The target is a type VI secretion system (T6SS) amidase immunity protein from Flavobacteriales.

Target sequence: MGIKMISTALCVFFSTIITAQTESVILKKYALHKCLSDNYKSADPSFISHDYSASYMFQIKNADYNKLNLLDKHIEETTSDYYKMGITENLEDSKANYIFWHCMDFYESKELNNYIRKLIGVTTKKKTSKK

Starting antibody Fv, with VH and VL each numbered sequentially: VH: QVQLVQSGAEVKKPGSSVKVSCKASGGTFTNYYIHWVRQAPGQGLEWIGRINPSSGSTNYNQKFKGRATITADKSTSTAYMELSSLRSEDTAVYYCARTKSPYSLALHYWGQGTLVTVSS VL: QIQLTQSPSSLSASVGDRVTITCSASSSVVYVYWYQQKPGKAPKAWIYYTDDLESGVPSRFSGSGSGTDYTLTISSLQPEDFATYYCQQGDGFPGTFGGGTKVEIK

All structures and binding effects described here are predicted by a model, and none is an experimental finding.

## Design 1: VH R50H

Problem: What does VH R50H, in CDR-H2, do to predicted binding?

Solution: Predicted binding is about the same, so the starting design remains the reference. Histidine loses arginine's hydrogen bond to the backbone of target E77. VH S54 gains contacts with target M85 and G86, which may compensate.

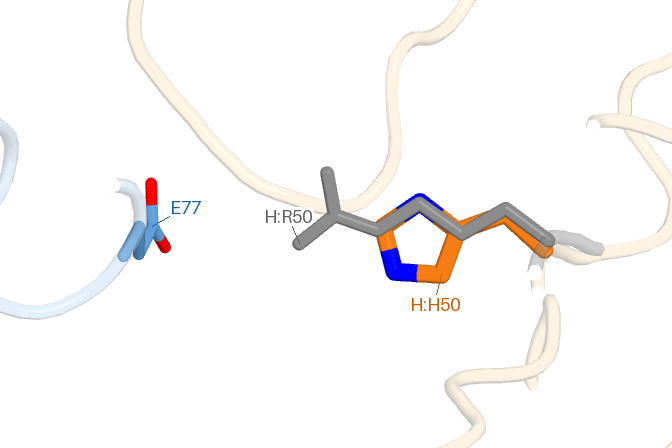
VH R50H beside target E77, with the old side chain gray, the new one orange and target residues blue. These views use one predicted model apiece and draw its polar contacts as dashes; the text goes by what most predictions agree on, which may be fewer bonds.

## Design 2: VL V30D

Problem: How does VL V30D, in CDR-L1, compare with the reference?

Solution: It is a far poorer predicted binder. Valine nestles against target L70, Y115, K118 and L119, whereas the aspartate design has no reliable placement. Burying a charge in this largely hydrophobic patch is probably costly, despite the nearby lysine.

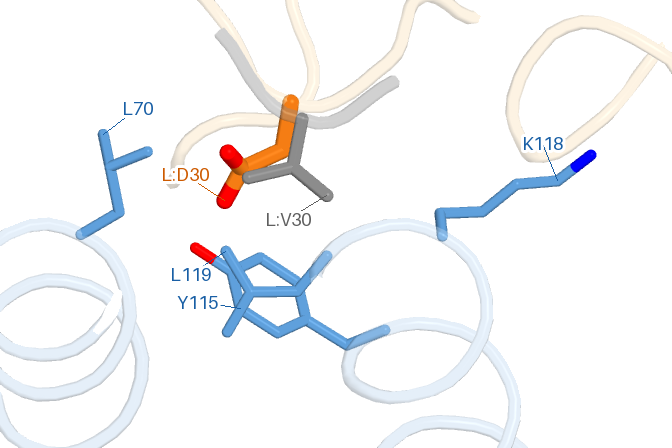
VL V30D overlaid on the reference pose, with target L70, Y115, K118 and L119.

## Design 3: VL Y49R

Problem: VL Y49R puts a positive charge in CDR-L2. What follows?

Solution: The modelled interaction gets weaker. Tyrosine rests against target E111 and N114, and with arginine the pose becomes uncertain. A flat ring may suit this helix surface better than a flexible, charged chain.

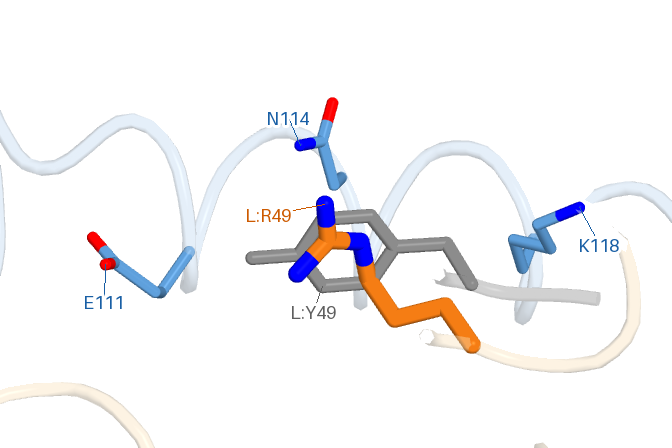
VL Y49R with target E111, N114 and K118.

## Design 4: VH N31F

Problem: What is the effect of VH N31F, in CDR-H1?

Solution: Predicted binding is much weaker. Asparagine only grazes target M85, and the phenylalanine design cannot be placed with confidence. The ring may be too bulky, though that faint contact does not explain so large a drop.

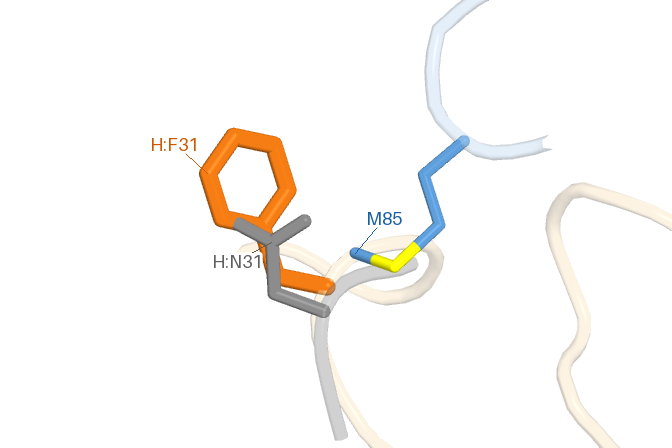
VH N31F overlaid on the reference pose, with target M85.

## Design 5: VH S55N

Problem: How does VH S55N, a polar exchange in CDR-H2, fare?

Solution: It underperforms badly in silico. Serine hydrogen-bonds to target D81 and fits against both D81 and K84. Asparagine yields no dependable pose, suggesting little room for a larger side chain.

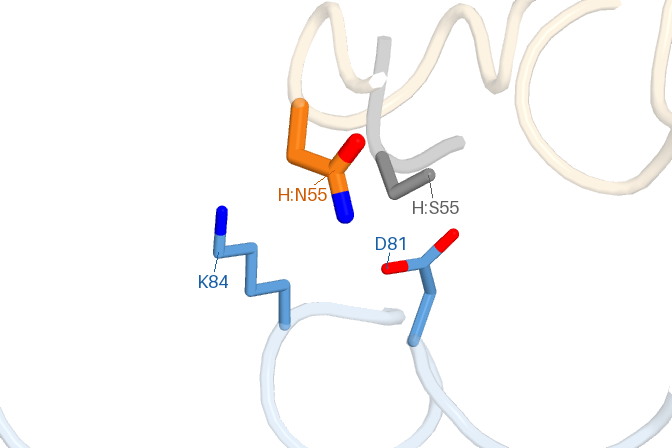
VH S55N with target D81 and K84.

## Design 6: VH S57E

Problem: What happens when VH S57E adds an acid to CDR-H2?

Solution: The substitution is predicted to weaken binding. Serine hydrogen-bonds to target D81 and K84, while glutamate leaves the pose in doubt. Repulsion from D81 plausibly outweighs any attraction to K84.

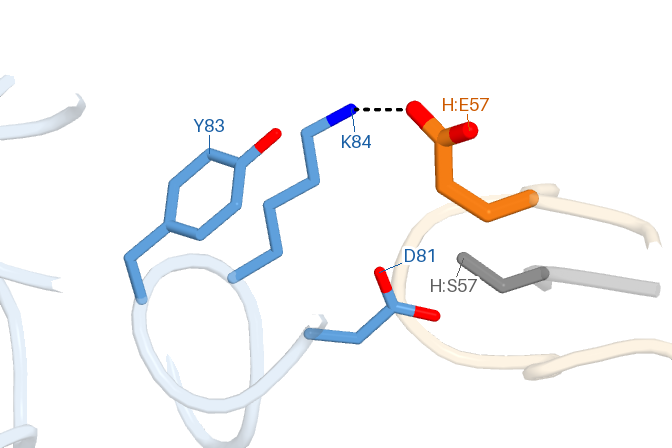
VH S57E with target D81, Y83 and K84.

## Design 7: VH Y103L

Problem: Does VH Y103L, in CDR-H3, change the modelled interaction?

Solution: It is essentially unchanged, and the reference stays. Tyrosine lies against target T78, D105, F106, S109 and E111, of which leucine keeps F106 and E111. A new salt bridge from VL D52 to target R117 may offset the smaller footprint.

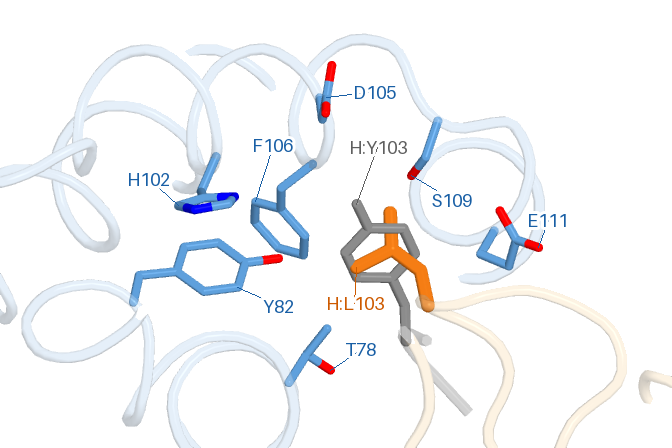
VH Y103L with target residues including T78, D105, F106, S109 and E111.

## Design 8: VH R50Y

Problem: Where does VH R50Y, in CDR-H2, rank?

Solution: This design is a poorer predicted binder. Arginine's hydrogen bond to the target E77 backbone gives way to an uncertain pose. Since histidine loses that bond without penalty, tyrosine's larger ring is the likelier cause.

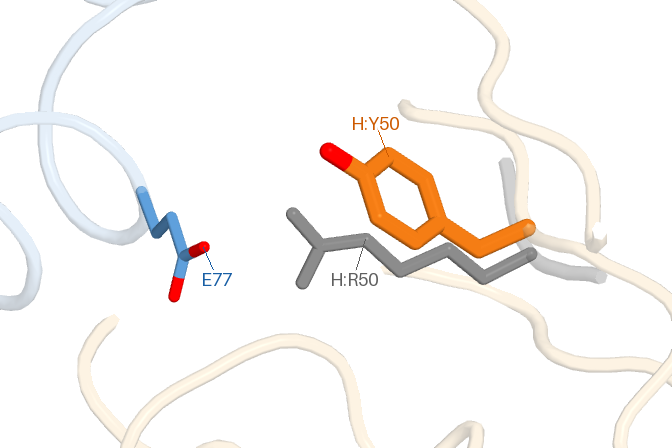
VH R50Y with target E77.

## Design 9: VL Y31V

Problem: VL Y31V removes a ring from CDR-L1. What is the result?

Solution: Predicted binding is stronger, and this design becomes the reference. Valine touches target Y115 and K118 just as tyrosine does, so the contacts alone do not explain the gain. A compact hydrophobic side chain may fit this helix more easily.

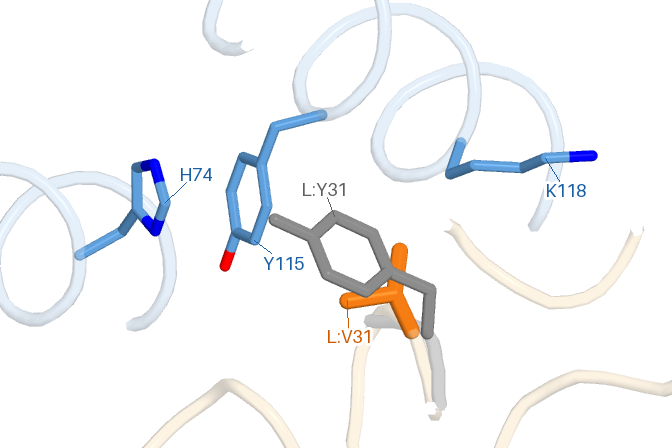
VL Y31V with target H74, Y115 and K118.

## Design 10: VL S28L

Problem: What comes of adding VL S28L, also in CDR-L1?

Solution: The design outperforms the reference in silico and replaces it, retaining VL Y31V. Serine merely brushes target L70, whereas leucine packs against L70 and V122. The added hydrophobic contact probably outweighs losses elsewhere, including a hydrogen bond from VH Y103 to target D105.

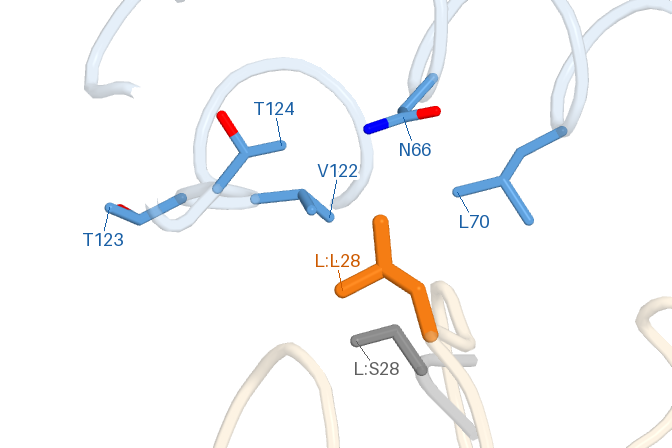
VL S28L with target N66, L70, V122, T123 and T124.

## Design 11: VH S101T

Problem: How does VH S101T, in CDR-H3, affect predicted binding?

Solution: Predicted binding holds about level, so serine stays. Threonine preserves the hydrogen bond to target E111 and adds packing against it. The shared hydroxyl seems to matter more than the extra methyl.

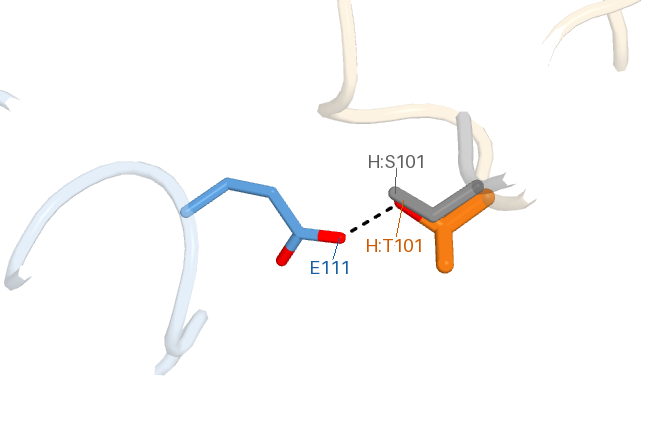
VH S101T with target E111.

## Design 12: VL D52L

Problem: VL D52L takes a charge out of CDR-L2. How does it compare?

Solution: The modelled interaction gets stronger, and the substitution joins VL Y31V and S28L in the reference. Aspartate skims target N114, and leucine only skims N114 and R117. Elsewhere, VL V31 and Y49 gain packing with target Y115, and VH S101 with target E111, while VL L28 loses target L70. The benefit may therefore come indirectly, through how the loops settle.

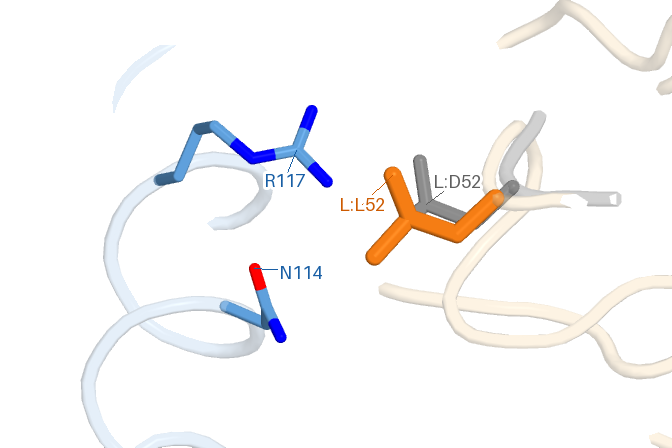
VL D52L with target N114 and R117.

## Design 13: VH Y103Q

Problem: What does VH Y103Q do in CDR-H3?

Solution: It performs on a par with the reference in silico and is not kept. Glutamine still reaches target T78, F106, S109 and E111, missing only D105. As with leucine, the aromatic ring appears dispensable.

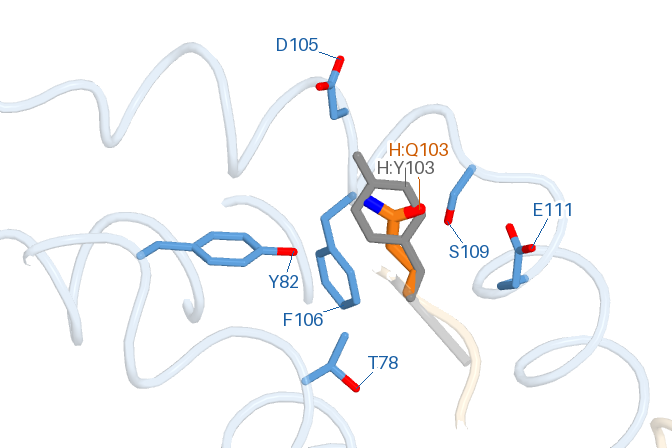
VH Y103Q with target T78, Y82, D105, F106, S109 and E111.

## Design 14: VH S101Q

Problem: How does VH S101Q, in the same loop, fare?

Solution: It is predicted to weaken binding greatly. Glutamine still lies against target E111 but lacks serine's hydrogen bond, and VL T50 loses contact with target K118. The longer chain probably cannot put its polar group where the hydroxyl sits.

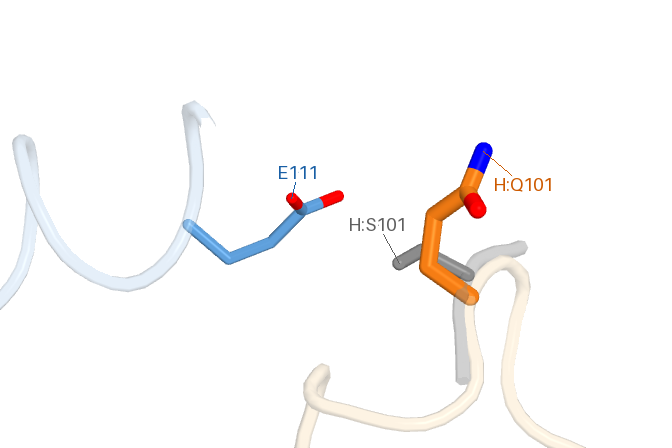
VH S101Q with target E111.

## Design 15: VL V29M

Problem: What follows from VL V29M, in CDR-L1?

Solution: Predicted binding hardly moves, and the reference stands. Either side chain makes only glancing contact with target V122. VL D91 trades a hydrogen bond to target Y115 for one to target H74, and such shifts may cancel out.

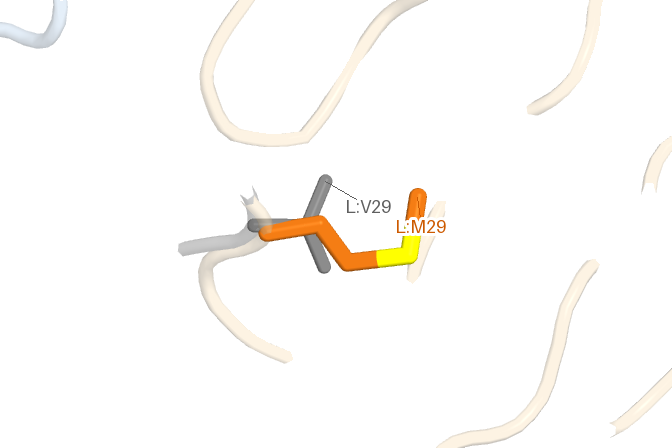
VL V29M, with no target residue near enough to draw.

## Design 16: VH S101Y

Problem: VH S101Y brings a ring into CDR-H3. What is the outcome?

Solution: The design underperforms the reference in silico. Tyrosine touches target E111 without serine's hydrogen bond, and VH Y103 loses its packing with target D105 and F106. The ring likely misplaces the hydroxyl and disturbs the loop.

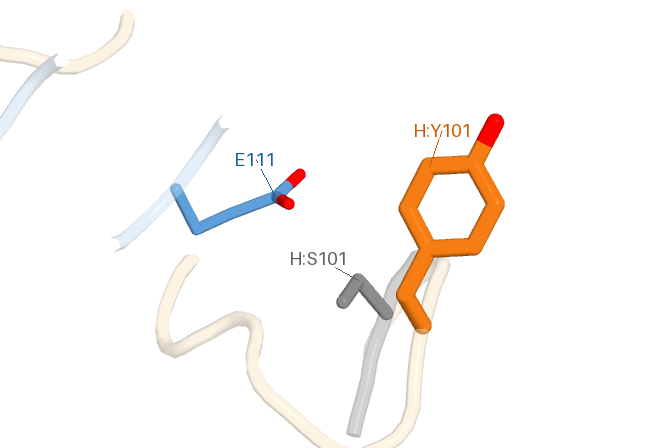
VH S101Y with target E111.

## What the predictions favor

The best overall is design 12, carrying VL S28L, Y31V and D52L. It is a far better predicted binder than the start, and its interface is modelled with confidence.

Final sequence: VH: QVQLVQSGAEVKKPGSSVKVSCKASGGTFTNYYIHWVRQAPGQGLEWIGRINPSSGSTNYNQKFKGRATITADKSTSTAYMELSSLRSEDTAVYYCARTKSPYSLALHYWGQGTLVTVSS VL: QIQLTQSPSSLSASVGDRVTITCSASSLVVVVYWYQQKPGKAPKAWIYYTDLLESGVPSRFSGSGSGTDYTLTISSLQPEDFATYYCQQGDGFPGTFGGGTKVEIK

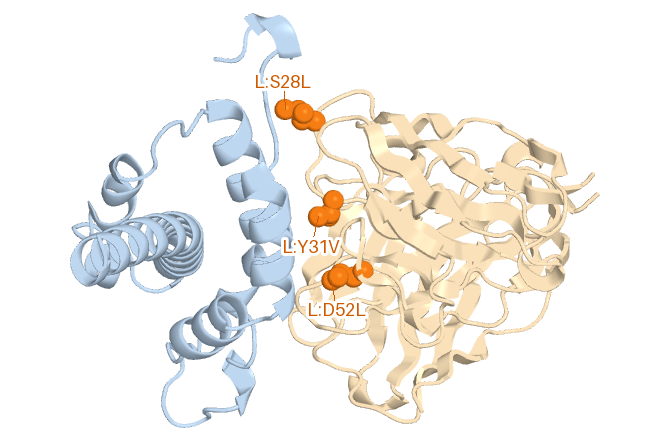
The final complex, with the target pale blue, the binder pale orange and side chains that differ from the start as orange spheres.

Around target D81 and K84, the predictions favor neutral hydrogen-bonding side chains: VH Y33, N52 and the small S55 and S57. At target E111 they favor a short hydroxyl side chain, serine or threonine, at VH 101. VH 103 is more permissive, accepting tyrosine, leucine or glutamine. VH R50 and VL F93 engage target E77, although histidine is tolerated at VH 50.

On the patch formed by target L70, Y115, K118, L119 and V122, the predictions favor aliphatic residues: valine at VL 30 and 31, and leucine at VL 28 on the edge. In CDR-L2, VL Y49 supplies packing, VL D51 forms salt bridges with target R117 and K118, and leucine is preferred to aspartate at VL 52.

The predictions argue against an acid at VL 30 or VH 57, arginine at VL 49, phenylalanine at VH 31, tyrosine at VH 50, asparagine at VH 55, and long or bulky side chains at VH 101.